Client: The target is the UPF0235 protein DMENIID0002_01370.

Target sequence: MQYMSKIFNYNPNKKLAIIALKVKANAKTNKIGEFVIINNQYHLKLSIKAVPKDGKANDAIVNFLSKEWKICKNNFEIILGHTNILKLLAIKNIELDYLNLHLKHYIHKIEV

Starting nanobody, numbered sequentially along the chain: QVQLVESGGGMVQPGGSLRLSCAASGFDGFFQLISWVRRAPGKGPEWVSTIALFTGFADYADSVKGRFTISRDNAKNTLYLQMNSLKPEDTALYYCAKGKLFRGGEYDYWGQGTQVTVSS

Structure prediction before any mutation:
Amino acid sequence: MQYMSKIFNYNPNKKLAIIALKVKANAKTNKIGEFVIINNQYHLKLSIKAVPKDGKANDAIVNFLSKEWKICKNNFEIILGHTNILKLLAIKNIELDYLNLHLKHYIHKIEV
Amino acid sequence: QVQLVESGGGMVQPGGSLRLSCAASGFDGFFQLISWVRRAPGKGPEWVSTIALFTGFADYADSVKGRFTISRDNAKNTLYLQMNSLKPEDTALYYCAKGKLFRGGEYDYWGQGTQVTVSS
Repeated sequence: MQYMSKIFNYNPNKKLAIIALKVKANAKTNKIGEFVIINNQYHLKLSIKAVPKDGKANDAIVNFLSKEWKICKNNFEIILGHTNILKLLAIKNIELDYLNLHLKHYIHKIEV
Repeated sequence: QVQLVESGGGMVQPGGSLRLSCAASGFDGFFQLISWVRRAPGKGPEWVSTIALFTGFADYADSVKGRFTISRDNAKNTLYLQMNSLKPEDTALYYCAKGKLFRGGEYDYWGQGTQVTVSS
């Protein structure tokens, strides 16, 4: 398993992960893309069908990732960038190995 | 215990610049969000900007985007607000504030504030 600590932040004592996102709202499909570097930070690219209006895109992000990663949606929160295409997503009550199981598919195609 | 101390306020003419500082201590620096919030005369608090100390990730209110830049110096336990192209509407008491990591809408800790006055 590849070492993931450069790509997202994880605190094992709090069982808390923080992942930066770059979100394209109003897309044709919901899709998880690859990590890209923006402002010297890795961001997971997401496409979300929902419109970028009054939290609808943010709710759709959480619903989509909850289904994709099989993580309870109450464990997710967008903690910064609520109206920005660049967002911080927190995931609480998460084991590092479980999260890495899902994220490993996105790390082999890292772009600037 | 959490301590937040603002400095750098003052009087400037429209179009001028100021740099505010917030000395921030008394908390685990990991996974912390610190905000600048301002109160204009006769108005309630208005969110200005927030930075994630652990990554430098930042966001801004629409009213200040492109003019204000929040930054951090973790070695000095200090964050900054660079304010350019200042307008009379930016006149306010500026606070450094810390709330919950997960948003609950309120800030638990505040500094005493630093006054910014923009007038001819």

Consultant: All structures and binding outcomes here are computed predictions, not measurements.

Client: Is binding better after Phe54Tyr in the binder's CDR2, or not?

Consultant: Not. It's predicted to be far worse. Phe54 rests against the target's Asn9 and Ile18, whereas tyrosine finds no lasting contact. Its added hydroxyl may be hard to accommodate beside the nonpolar Ile18. The starting design remains the running best.

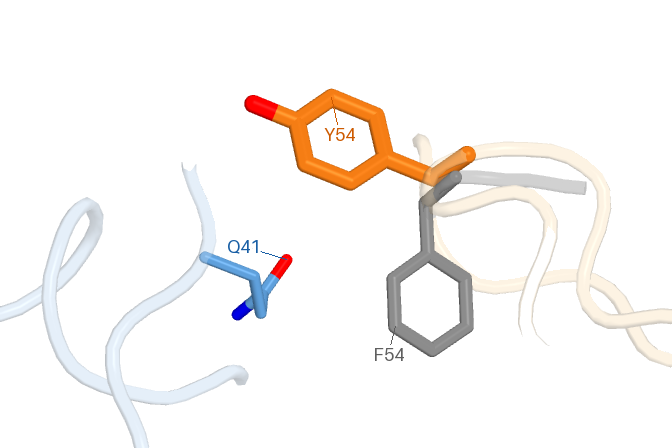
Phe54Tyr near target Gln41, with the old binder laid onto the new pose, the old side chain gray, the new one orange and target residues blue. Only one of the repeated predictions is pictured each time, with dashes for its possible hydrogen bonds; a bond that most other predictions lack is treated as absent in the text.

Client: Do Phe31Tyr and Asp59Arg together do anything to binding at all?

Consultant: Yes, they greatly weaken predicted binding, leaving no reliable pose. In the running best, Phe31 in CDR1 sits against target Asn9, Tyr10, Asn11, Leu16 and Ile18, while Asp59 in CDR2 meets target Leu80 and Gly81 and hydrogen-bonds to Asn84. Either the hydroxyl or the longer, oppositely charged arginine could be responsible.

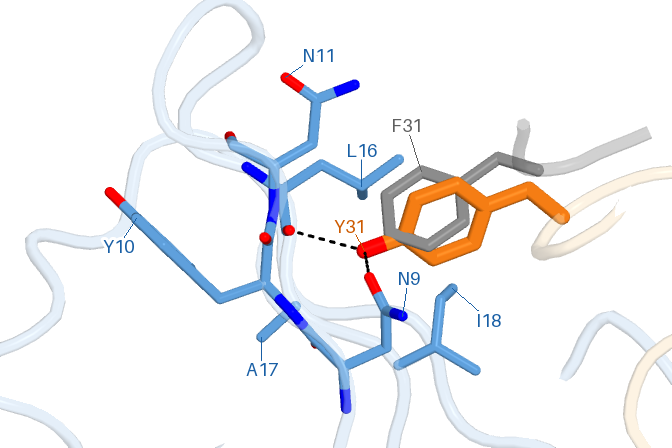
Phe31Tyr among target Asn9, Tyr10, Asn11, Leu16 and Ile18.

Client: Say we engineer Asp59Glu into the binder. Gain, loss, or no real change?

Consultant: A predicted loss. Glutamate keeps the charge and still touches target Leu80 and Gly81, but it hydrogen-bonds to the backbone of Gly81 and His82 instead of to Asn84. The shorter reach of aspartate seems to suit this target loop better.

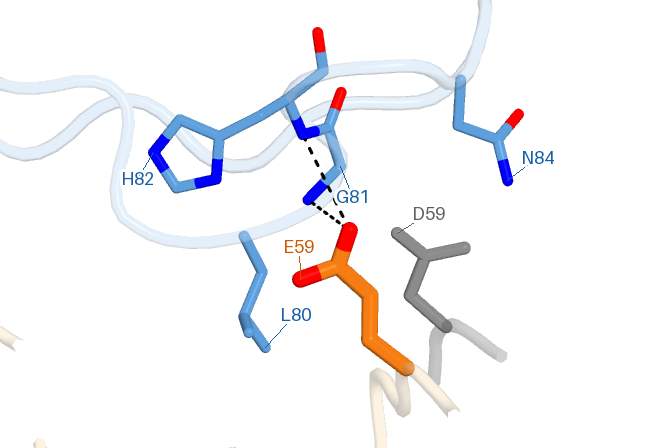
Asp59Glu beside target Leu80, Gly81, His82 and Asn84.

Client: Could you say whether the binder attaches better after Ala52Ser, Phe54Tyr and Phe57Lys?

Consultant: No, it's expected to attach far less well, and its placement becomes uncertain. Within CDR2, Ala52 only grazes target Leu80 and Leu88, but Phe57 lies across target Ala20, Leu80, Leu86, Lys87 and Leu88. A charge probably suits that largely hydrophobic patch poorly, though Phe54Tyr is already damaging alone.

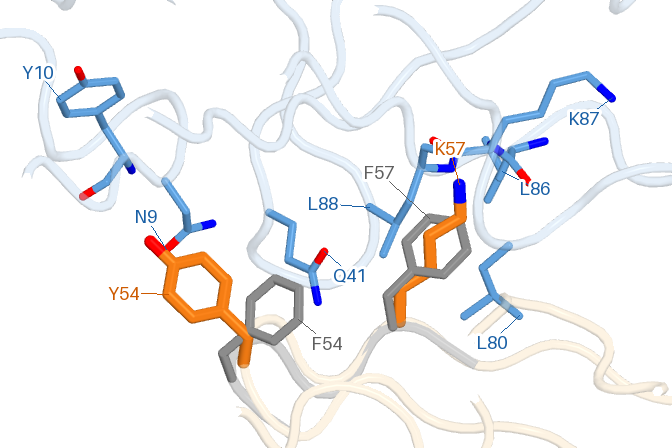
Phe54Tyr and Phe57Lys laid onto the earlier design's pose, near target Asn9, Leu80, Leu86 and Leu88.

Client: Is binding better after Phe57Gly with Arg103Ala, or not?

Consultant: Not. It's modelled as much worse, with no dependable pose. Glycine removes the ring covering the target's leucine patch and makes the backbone more flexible. Arg103 in CDR3 merely brushes target Glu77, so I suspect the missing ring, but the two changes aren't separated.

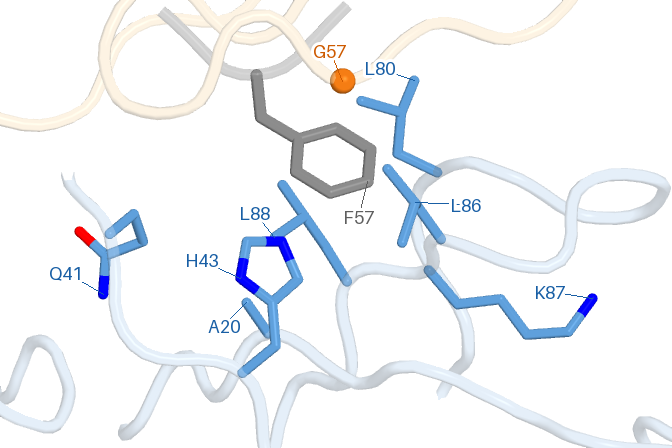
Phe57Gly facing target Ala20, Leu80, Leu86, Lys87 and Leu88.

Client: Does Thr55Asn plus Phe102Met do anything to binding?

Consultant: Yes, it strengthens predicted binding, and this mutant becomes the running best. Asn55 in CDR2 keeps threonine's backbone hydrogen bond to target Gln41 and now also leans against that residue. Met102 in CDR3 retains the ring's contacts with target Glu77, Ala90 and Lys92 but gives up Leu16 and Ile79. Binder Arg103 also comes close to target Lys92, another positive charge. The closer fit at Gln41 may outweigh those costs, but neither change can take the credit alone.

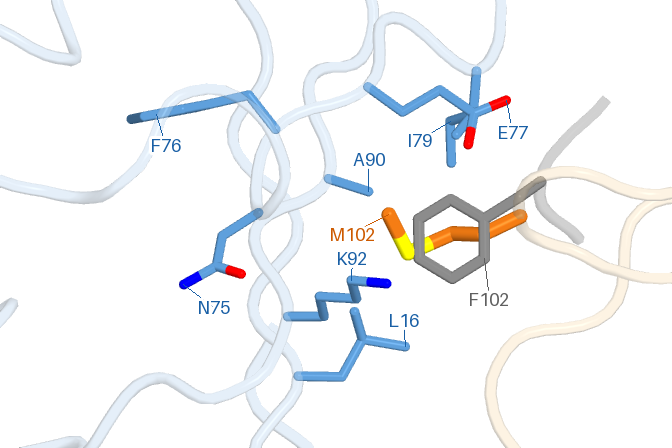
Phe102Met among target Leu16, Glu77, Ile79, Ala90 and Lys92.

Client: Say we add Ala52Leu to that. Gain, loss, or no real change?

Consultant: A large predicted loss. Alanine scarcely reaches target Leu80 and Leu88, so a bigger hydrophobic group looks reasonable, yet no trustworthy pose emerges. Leucine may be crowded by its present neighbours in the binder. Ala52 stays in the running best.

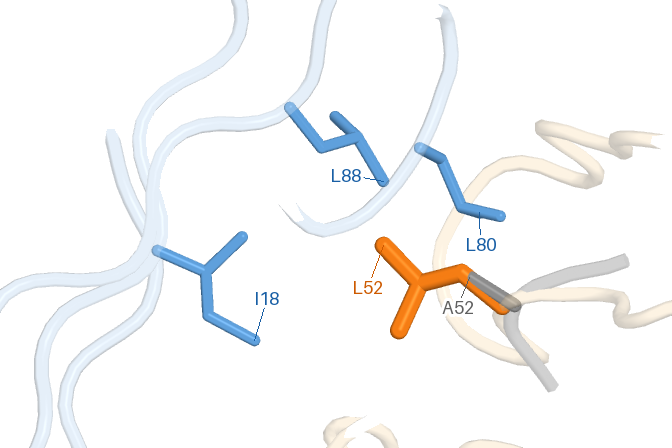
Ala52Leu near target Ile18, Leu80 and Leu88.

Client: Could you say whether it attaches better after Phe30Ser, Asp59Ile and Leu101Asp?

Consultant: No, far less well, according to the prediction. In CDR1, Ser30 trades ring contacts with target Tyr10 and Asn11 for a hydrogen bond to Asn11. Ile59 still touches target Leu80 but cannot make aspartate's hydrogen bonds to Gly81 and Asn84. In CDR3, Asp101 loses leucine's hold on target Ile79. Elsewhere, binder Asn55 gains a hydrogen bond to target Asn9, and Met102 shifts from target Glu77, Ala90 and Lys92 to Leu16 and Ile79. Removing polarity from a hydrogen-bonding site and adding charge to a hydrophobic one plausibly both hurt.

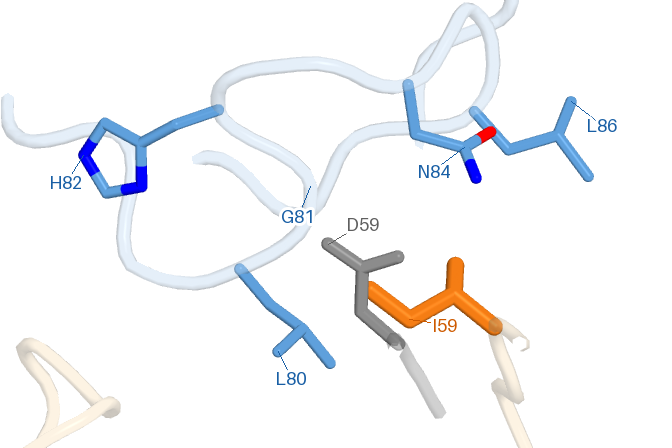
Asp59Ile beside target Leu80, Gly81, His82 and Asn84.

Client: Is binding better after Phe54Ile, or not?

Consultant: Not. It's computed to be far worse, and the binder has no settled position. Isoleucine is hydrophobic too, but it's shorter and branches near the backbone. By itself it probably can't fill the space the ring occupies against target Asn9 and Ile18.

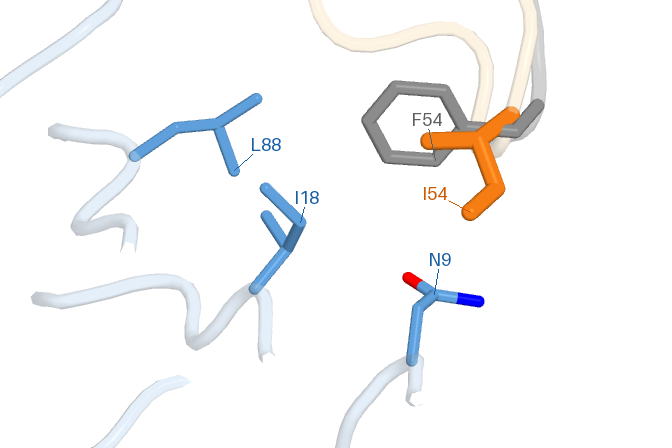
Phe54Ile laid onto the earlier design's pose, with target Asn9, Ile18 and Leu88.

Client: Does Met102Asn do anything to binding at all?

Consultant: Yes, it weakens it in the prediction. Methionine lies against target Glu77, Ala90 and Lys92, whereas asparagine only skims Glu77. Binder Arg103 also loses a backbone hydrogen bond to target Glu77. The site appears to prefer a larger, less polar side chain.

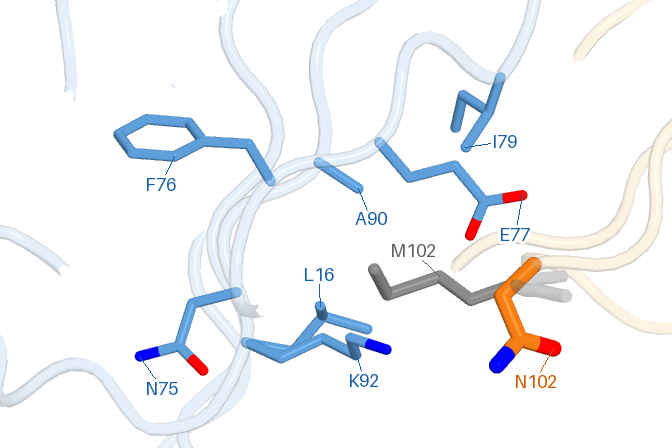
Met102Asn near target Glu77, Ala90 and Lys92.

Client: Say we engineer in Phe30His, Phe31Thr and Phe57Thr. Gain, loss, or no real change?

Consultant: A heavy predicted loss, without a credible pose. Two phenyl rings leave the target surface around Tyr10 and Asn11, and another leaves its leucine patch. The smaller, more polar replacements probably bury less surface, though their individual costs are unknown.

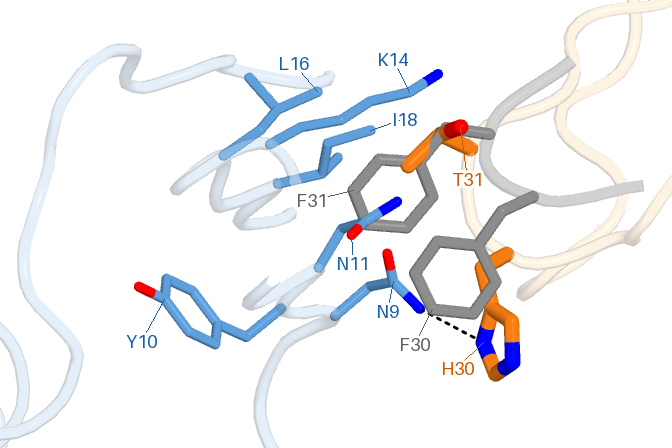
Phe31Thr and Phe30His beside target Asn9, Tyr10, Asn11, Leu16 and Ile18.

Client: Could you say whether the binder attaches better after Phe30Leu?

Consultant: Yes, it's predicted to attach better. The contacts don't explain why: Phe30 touches target Tyr10 and Asn11, leucine makes no persistent contact, and binder Phe31 even loses target Leu16. The running best now carries Phe30Leu, Thr55Asn and Phe102Met.

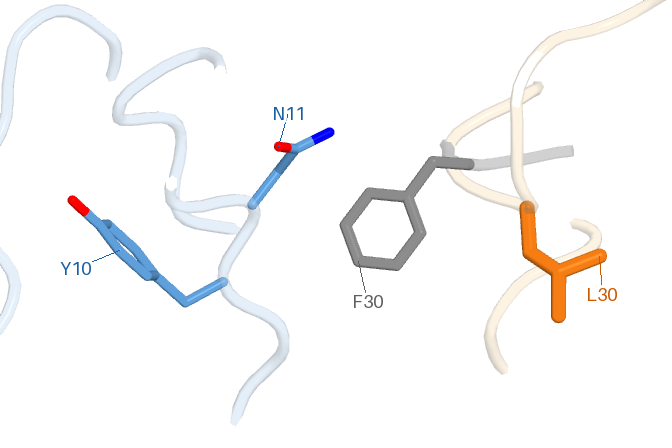
Phe30Leu near target Tyr10 and Asn11.

Client: With Leu30 in the binder, is binding better after Phe54Ile, or not?

Consultant: Not. Again it's predicted to be far worse, with no reliable placement. Phe54 now reaches target Leu88 as well as Asn9 and Ile18, and shrinking it alone would presumably leave that surface poorly covered.

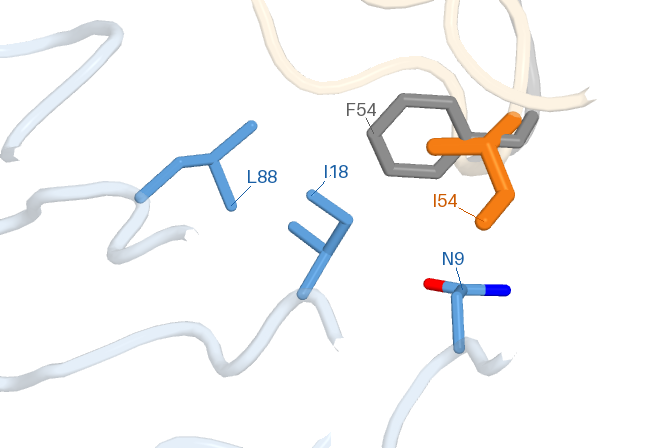
Phe54Ile laid onto the earlier design's pose, facing target Asn9, Ile18 and Leu88.

Client: Do Leu33Lys, Asn55Phe and Gly56Leu do anything to binding?

Consultant: Yes, they sharply weaken modelled binding. Lys33 in CDR1 loses leucine's contact with target Ile79. Phe55 gives up the backbone hydrogen bond to target Gln41 and settles on Asn9, Ile18 and Leu88, while binder Phe54 loses the latter two, so the rings may be competing. Position 56 merely swaps a glancing contact with target Gln41 for one with Asn39. Any of the three changes could contribute.

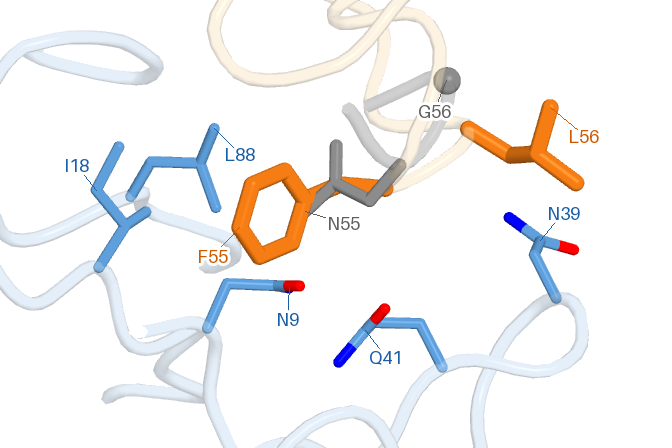
Asn55Phe and Gly56Leu with target Asn9, Ile18, Asn39, Gln41 and Leu88.

Client: Say we introduce Gly56Pro. Gain, loss, or no real change?

Consultant: A large computed loss, and the pose is uncertain. Gly56 hardly touches target Gln41, so its value probably lies in shaping CDR2. Glycine allows backbone angles that proline's ring forbids.

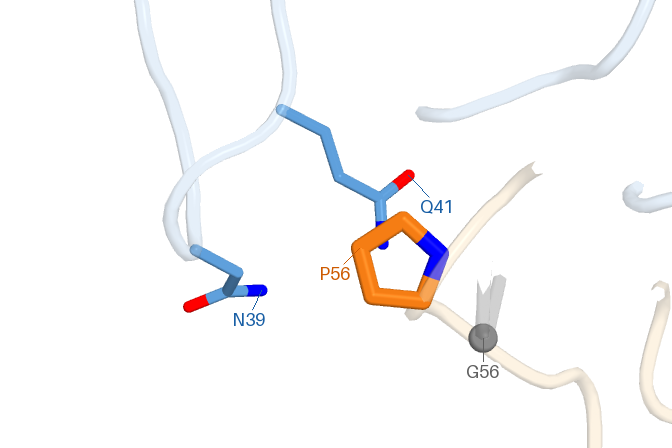
Gly56Pro laid onto the earlier design's pose, near target Asn39 and Gln41.

Client: Could you say whether it attaches better after Gly56Gln and Arg103Asn?

Consultant: No, it's expected to attach much less well. Gln56 loses glycine's faint contact with target Gln41, and Asn103 brushes target Glu77 just as arginine does. Those small differences don't account for the drop. Loop strain, or losing a positive charge near that glutamate, might.

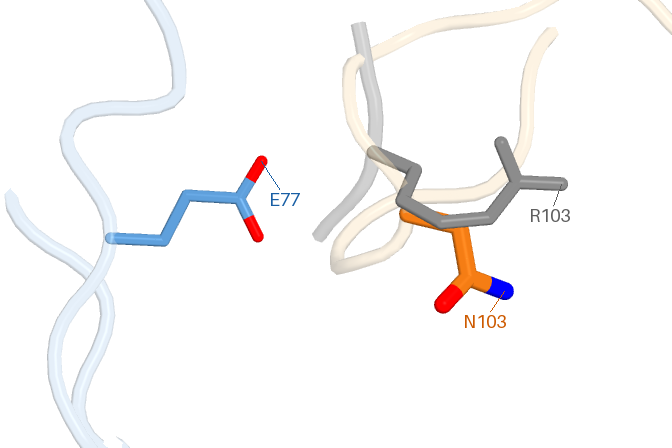
Arg103Asn beside target Glu77.

Client: Is binding better after Ala52Leu, Phe54Ile and Met102Phe together, or not?

Consultant: Better, yes, in the prediction, and this mutant becomes the running best. Leu52 presses against target Ile18 and Leu88, previously covered by Phe54, while Ile54 keeps only target Asn9. Phe102 holds methionine's contacts and adds target Asn75 and Phe76, and binder Arg103 forms a salt bridge with target Glu77. Ala52Leu and Phe54Ile each fare very badly alone, which suggests compensation: the smaller residue at 54 makes room, and the larger one at 52 fills it. The contribution of Met102Phe can't be separated from theirs.

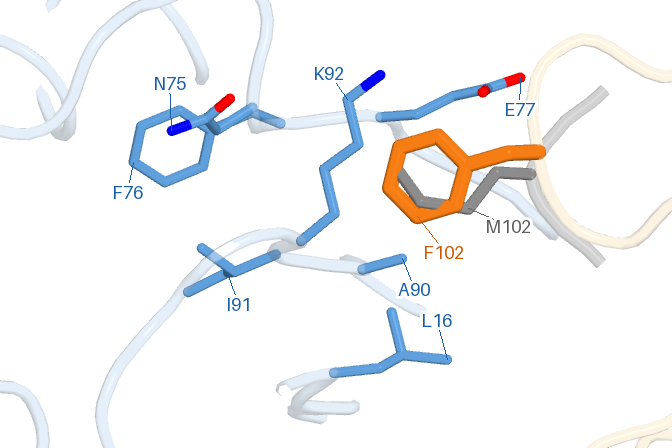
Met102Phe among target Asn75, Phe76, Glu77, Ala90 and Lys92.

Client: Which design ranks best overall?

Consultant: That one, with a confidently modelled interface and far better predicted binding than the start. It carries Phe30Leu, Ala52Leu, Phe54Ile and Thr55Asn, with position 102 back to phenylalanine.

Its sequence: QVQLVESGGGMVQPGGSLRLSCAASGFDGLFQLISWVRRAPGKGPEWVSTILLINGFADYADSVKGRFTISRDNAKNTLYLQMNSLKPEDTALYYCAKGKLFRGGEYDYWGQGTQVTVSS

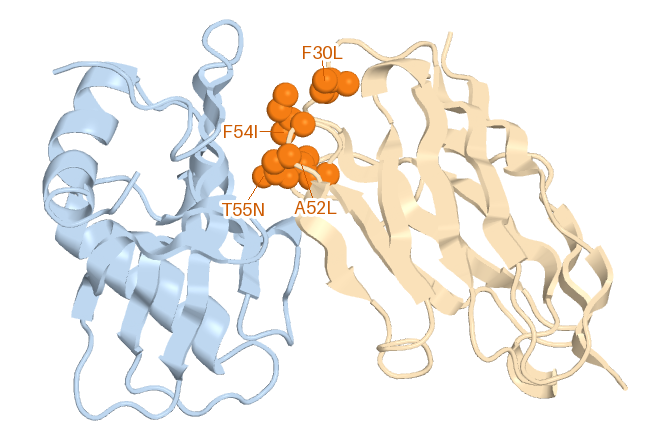
The whole final complex, with the target pale blue, the binder pale orange and side chains that differ from the start as orange spheres.

Client: So what does this target want from a binder?

Consultant: The predictions favor hydrophobic cover over its strands. That means the binder's Phe31 against target Asn9 to Asn11 and Ile18, its Phe57 on target Leu80, Leu86 and Leu88, and its Leu33 and Leu101 on target Ile79. Support for those four comes from contacts and combined changes only. Binder position 102 does well with phenylalanine or methionine. Positions 52 and 54 are best treated as a pair: alanine with phenylalanine, or leucine with isoleucine, the latter seen only alongside Phe102. At 30, leucine beats phenylalanine despite touching less.

Around that core, they favor well-placed polar groups: binder Asn55 bonding to target Asn9 and Gln41, the short Asp59 to target Gly81 and Asn84, and Arg103 pairing with target Glu77. In the binder, they argue against replacing Gly56, lengthening Asp59, putting tyrosine at 54, changing 52 or 54 alone, and placing charged or small polar side chains over the target's hydrophobic patches.